Q: The target is an anti-sigma factor antagonist from Pseudonocardiaceae.

Target sequence: MELVITADRSDDAVIVRAKGEVDLGTVAQLTSALDAACDEASPPLAVVADLGGVTFLASSGLSALVRAHERCEDAGTPLRVIVGNRAVLRGFEVTGLDKLLDIREGE

Starting nanobody, numbered sequentially along the chain: EVQLVESGGGLVQPGGSLRLSCAASGFNIQFFKISWVRQAPGKGLEWIGRIETDGSTNYNPSLKSLVTISRDNSKNTLYLQMNSLRAEDTATYYCATTVLNRGTGRKDYWGQGTTVTVSS

A: Every structure and outcome discussed here is a computed prediction rather than an experimental measurement.

Q: The first step is F31P, in the binder's CDR1 loop. F31 rests against target residues L62, S63, V66, T95 and L97. Is this substitution likely to harm binding?

A: Yes, it is predicted to be very harmful, and the binder can no longer be placed reliably. Proline probably cannot cover that largely hydrophobic patch, and it may also distort the loop.

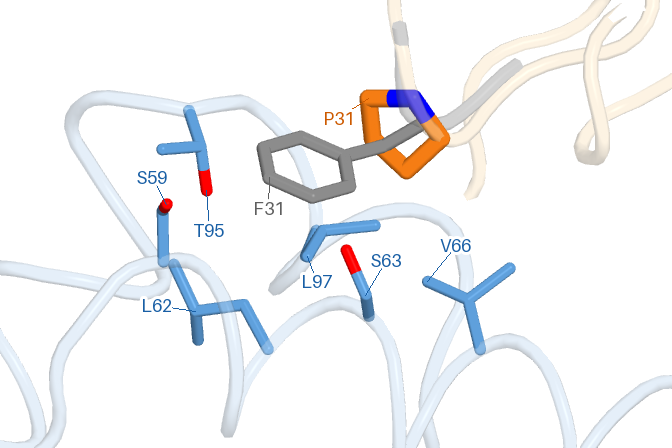
F31P near target L62, V66, T95 and L97, with the old side chain gray, the new one orange and target residues blue. Only one of the repeated predictions is pictured each time, with dashes for its possible hydrogen bonds; the description keeps to bonds found in a majority of the models.

Q: Next door, binder F32 lies against target G96 and L97. How would you characterise the outcome of F32N?

A: Greatly impaired binding is predicted, with no dependable binding geometry. A small polar amide is probably a poor replacement for a ring that covers backbone and a leucine.

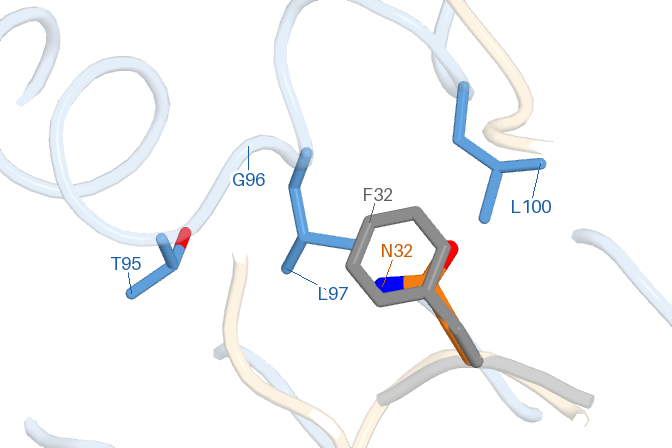
F32N beside target G96, L97 and L100.

Q: In CDR3, binder L100 grazes the target's own L100, N101 has no lasting contact, and Y109 brushes target K99. L100D, N101Q and Y109F together: good idea or bad?

A: Bad idea; predicted binding drops sharply and the pose becomes uncertain. Placing a charge near a target leucine could be costly, but such faint contacts do not explain the loss.

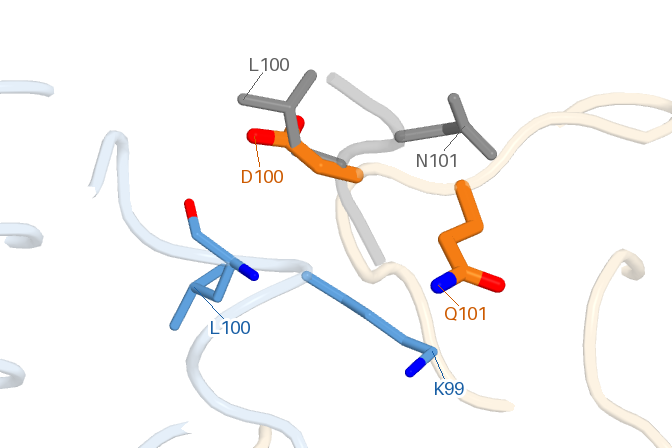
N101Q and L100D near target K99 and L100.

Q: Do F31A, F32T and L100N push affinity up or down? The two binder rings cover the patch around target L97, while the leucine only skims the target.

A: Far down, in the prediction, with no convincing placement. Losing both rings probably strips away much of the hydrophobic contact, though the three effects cannot be separated.

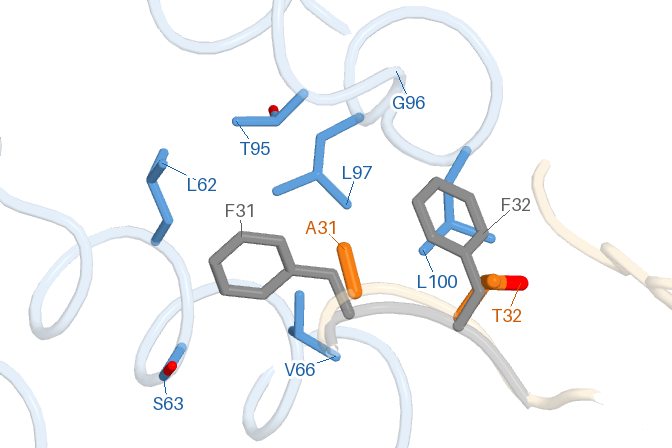
F31A and F32T facing target L62, V66, G96 and L97.

Q: Are F31Y and N101Y likely to be harmful? Binder F31 sits among target L62, V66 and L97, and N101 has no steady partner.

A: Yes, likely harmful, though the predicted loss is smaller than in the earlier steps. The pose is again unreliable. Tyrosine keeps a ring at 31, but its hydroxyl may suit the greasy patch poorly, and N101Y could also contribute.

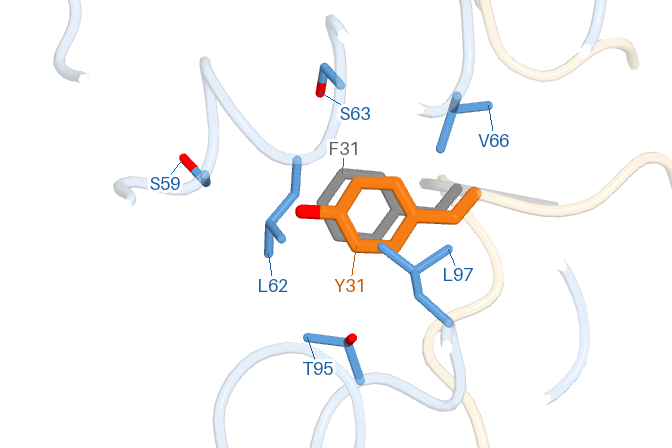
F31Y among target L62, S63, V66 and L97.

Q: Characterise G26K, N28Y and R102D. Binder G26 grazes target G96, N28 leans on target T95 with a hydrogen bond between their backbones, and R102 makes no regular contact.

A: Impaired binding is expected, so the starting design remains the parent sequence. With no trustworthy pose, the cause is unclear: added bulk in CDR1 and the charge reversal in CDR3 are both candidates.

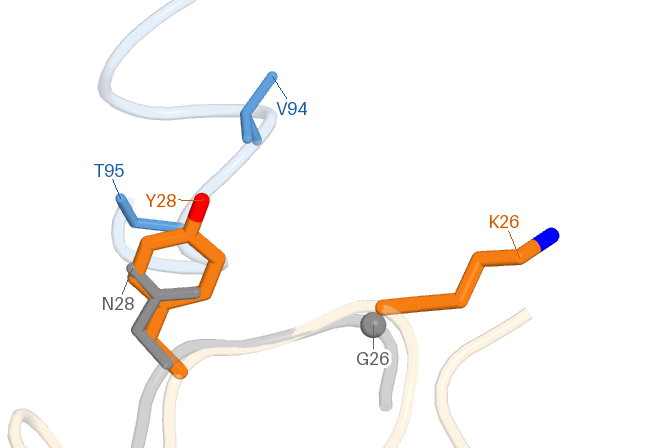
N28Y and G26K near target V94 and T95.

Q: Binder G103, in CDR3, has no steady contact with the target. G103R: good idea or bad?

A: Good idea; predicted affinity rises greatly, and this becomes the parent sequence. R103 lies against target D102 and forms a salt bridge with it, despite the like charge of target R104 nearby. Binder N101 also gains hydrogen bonds to the backbone of target K99 and L101, and binder R102 gains a salt bridge to target E73. The arginine seems to anchor the loop so that its neighbours can engage too.

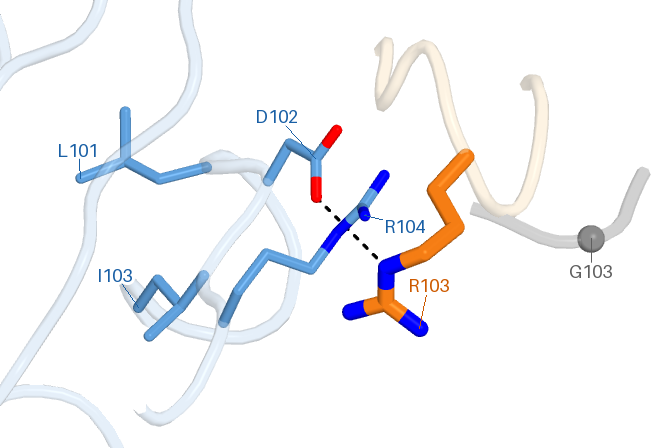
G103R beside target L101, D102, I103 and R104.

Q: Binder F27, in CDR1, only brushes target T95 and G96. Does F27G move affinity up or down?

A: Down, by a large predicted margin. Glycine still skims that region, and binder R103 gains a hydrogen bond to the backbone of target I103. However, binder V2 loses its contact with target K99, and binder F32 loses target L97. The ring probably supports CDR1 from within, so a residue can matter while hardly touching the target.

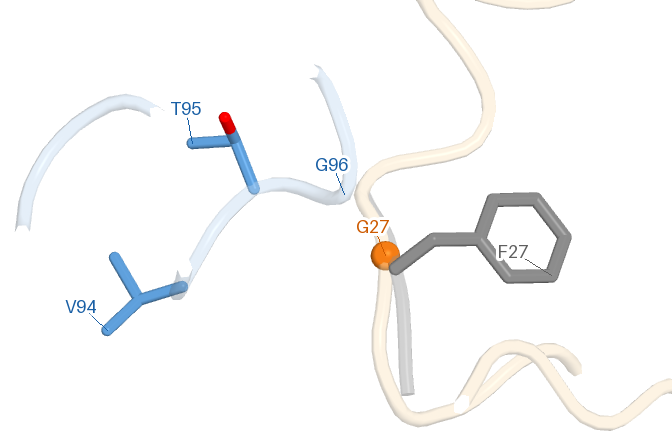
F27G near target V94, T95 and G96.

Q: Is pairing F31A with R102T likely to hurt? Binder F31 covers the hydrophobic patch, while R102 pairs with target E73 and rests on target P78.

A: Yes, severe harm is predicted, and no clear pose emerges. Alanine probably leaves the patch uncovered, and threonine cannot keep the salt bridge, but their shares of the loss are unknown.

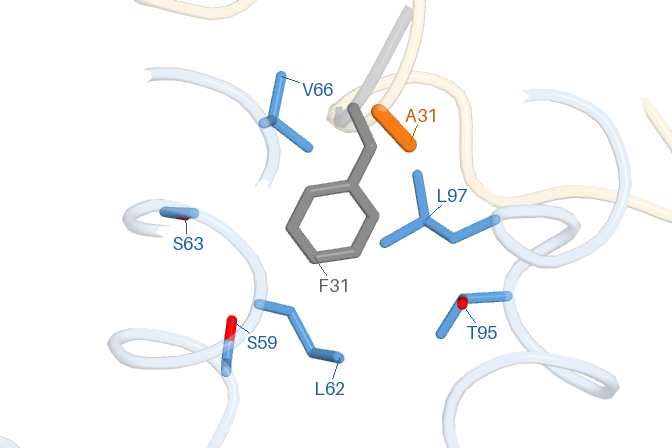
F31A facing target L62, V66, T95 and L97.

Q: What is the outcome of F31V with R103D? These replace the binder's ring on that same patch and its arginine paired with target D102.

A: Strongly impaired binding, as modelled, with the placement left in doubt. Aspartate would plausibly repel target D102, and valine, although hydrophobic, has less reach than phenylalanine.

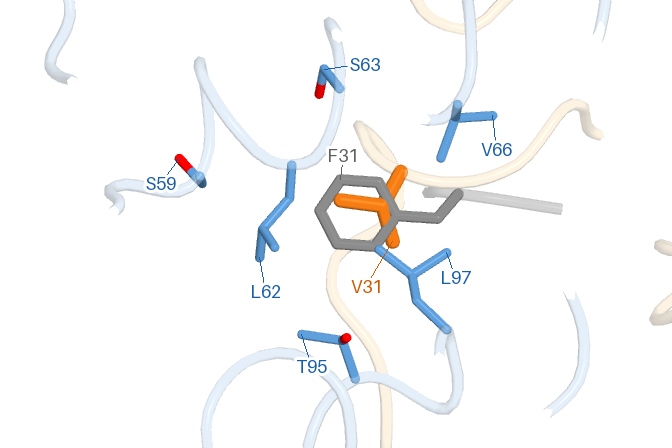
F31V near target L62, V66, T95 and L97.

Q: Binder N28 holds target T95 through its backbone, and binder R102 contacts target E73 and P78. N28T with R102N: good idea or bad?

A: Good idea; computed affinity rises, and both substitutions join the parent sequence. T28 keeps the backbone bond, which needs no particular side chain. N102 gives up the salt bridge but stays on target P78, and hydrogen-bonds to target D102 and the backbone of target L79. Binder L100 gains a backbone hydrogen bond to target H69, while binder V99 loses contact with target K99. The shorter amide may seat CDR3 better, though neither substitution is tested alone.

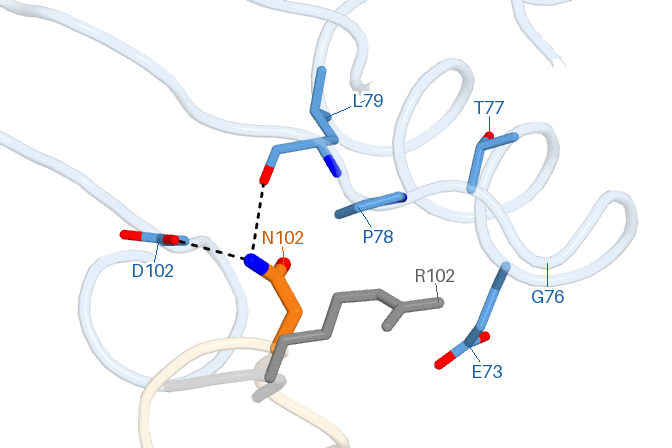
R102N among target E73, P78, L79 and D102.

Q: Up or down for T53S, N102R and R103G? Binder T53, in CDR2, touches target V66 and hydrogen-bonds to target E70. Binder N102 bonds to target L79 and D102, and R103 to target D102 and I103.

A: Down, according to the prediction. S53 keeps the E70 bond but loses V66, presumably for lack of a methyl group. Binder R102 takes over the salt bridge to target D102, but sits near the positive target residues R80 and R104, and G103 makes no stable contact. That salt bridge apparently cannot make up for the lost packing and backbone bonds.

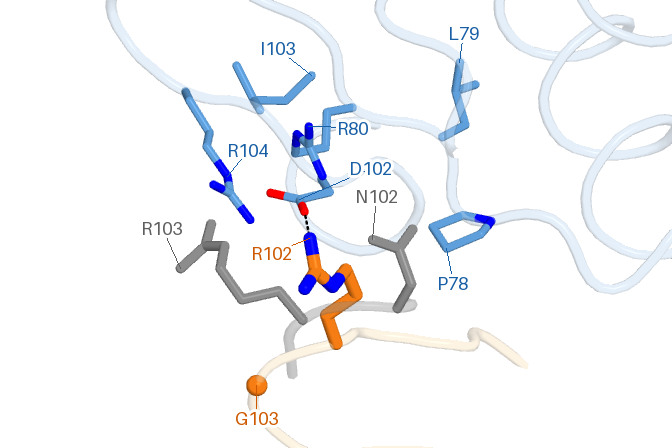
N102R and R103G near target L79, R80, D102 and R104.

Q: Binder F32 covers target G96 and L97, and binder K33 lies against target E70. Are F32R and K33T likely to be harmful?

A: Yes, the predicted harm is large, and the binder has no well-defined position. The pair puts a charge on a nonpolar surface and removes a lysine beside a glutamate; either could be responsible.

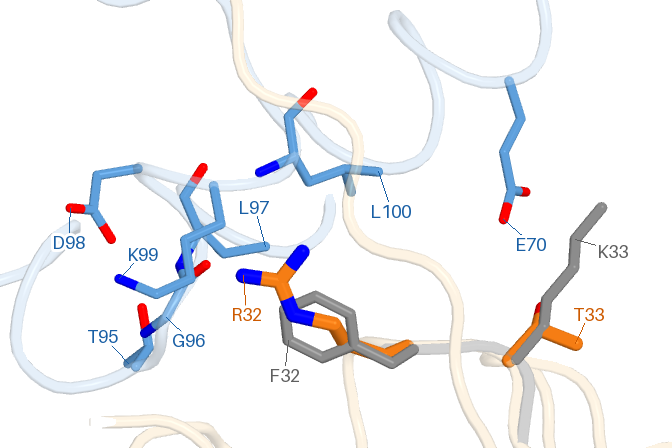
F32R and K33T near target E70, G96 and L97.

Q: Characterise F27L, T28F and L100H. Binder F27 skims target V94 to G96, and T28 holds target T95. Binder L100 rests on target E73 and bonds through its backbone to target H69.

A: Improved binding is predicted, and all three enter the parent sequence. F28 keeps the T95 contacts and adds packing against target V94. L27 remains at the fringe, and H100 makes the same contacts as the leucine did. The added hydrophobic contact is a plausible reason, but no variant isolates it.

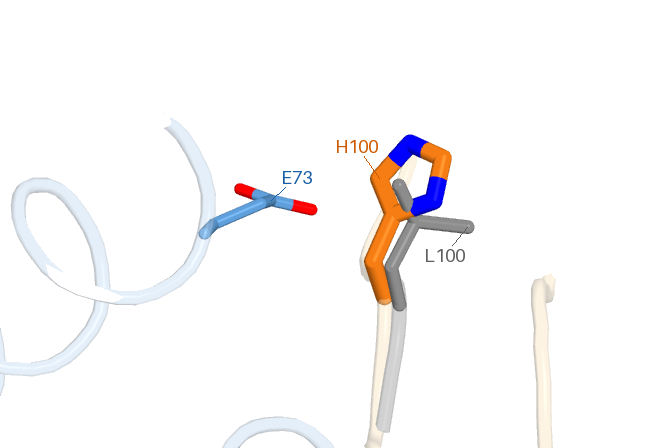
L100H beside target E73.

Q: F31V with N102L: good idea or bad? Binder F31 still covers its patch, and N102 touches target P78 and bonds to the backbone of target L79.

A: Bad idea; modelled binding falls steeply, leaving no credible pose. Valine probably underfills the patch, and a leucine side chain cannot form the amide's hydrogen bond.

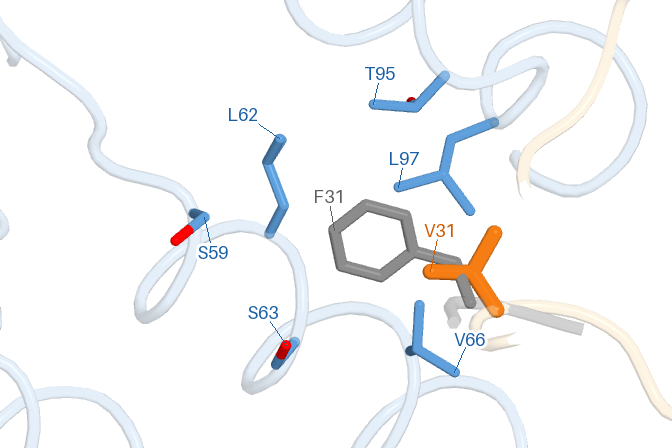
F31V facing target L62, S63, V66 and L97.

Q: Binder L27 makes only glancing contact with target T95 and G96. Which way does L27Y push affinity?

A: Down, as computed. Tyrosine brushes the same residues, and binder N102 even gains a hydrogen bond to target D102, so the contacts do not explain the decline. Perhaps a wholly nonpolar side chain supports the loop better.

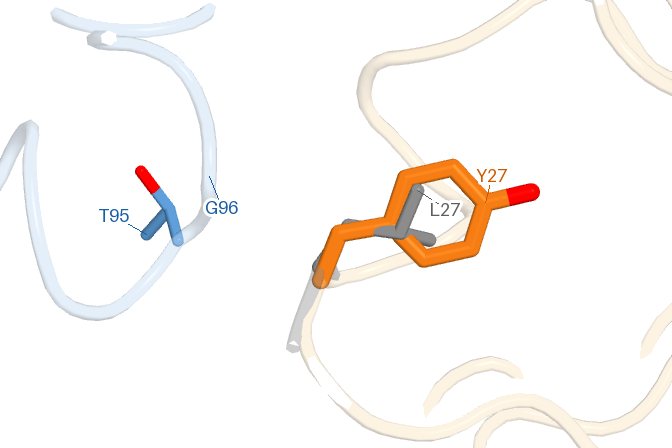
L27Y near target T95 and G96.

Q: Is F31A with H100Q likely to harm binding? Binder F31 spans target L62, S63, V66, T95 and L97, while H100 contacts target H69 and E73.

A: Yes, a large loss is predicted, with no reliable arrangement of the complex. This matches the other steps that remove the ring at 31, although an effect of H100Q cannot be excluded.

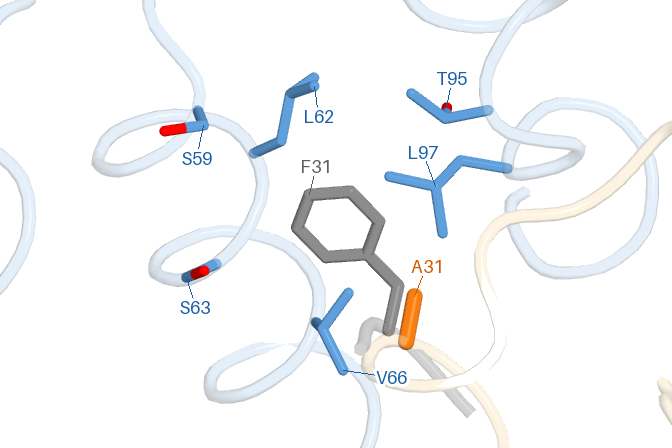
F31A among target L62, S63, V66, T95 and L97.

Q: Which design comes out best overall?

A: The one carrying F27L, N28F, L100H, R102N and G103R relative to the start. It is predicted to bind far better than the starting nanobody, and its interface is modelled with confidence.

Final sequence: EVQLVESGGGLVQPGGSLRLSCAASGLFIQFFKISWVRQAPGKGLEWIGRIETDGSTNYNPSLKSLVTISRDNSKNTLYLQMNSLRAEDTATYYCATTVHNNRTGRKDYWGQGTTVTVSS

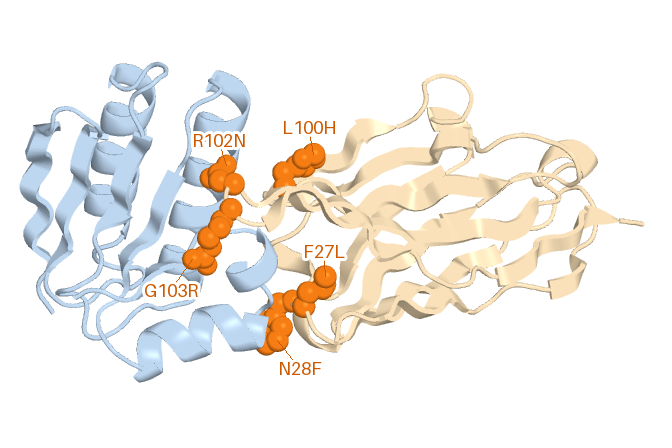
The whole final complex, with the target pale blue, the binder pale orange and side chains that differ from the start as orange spheres.

Q: What does this target want from a binder?

A: The predictions favor a hydrophobic CDR1, with F31 on the helical patch around target L62, V66 and L97, and F32 over target G96 and L97. Binder position 28 bonds to the backbone of target T95 with several different side chains, and phenylalanine there also reaches target V94. Leucine or phenylalanine suits binder position 27, probably as loop support. Binder K33 and T53 meet target E70.

In CDR3, they favor polar partners for the target's charges and exposed backbone. The clearest gain is arginine at binder 103, paired with target D102. Asparagines at binder 101 and 102 supply hydrogen bonds to the target backbone, while binder position 100 contacts target H69 and E73 as either leucine or histidine.

They disfavor proline at binder 31, asparagine at 32, and glycine or tyrosine at 27. Combined substitutions also argue, less directly, against any other loss of the phenylalanines at 31 and 32, and against aspartate at 103.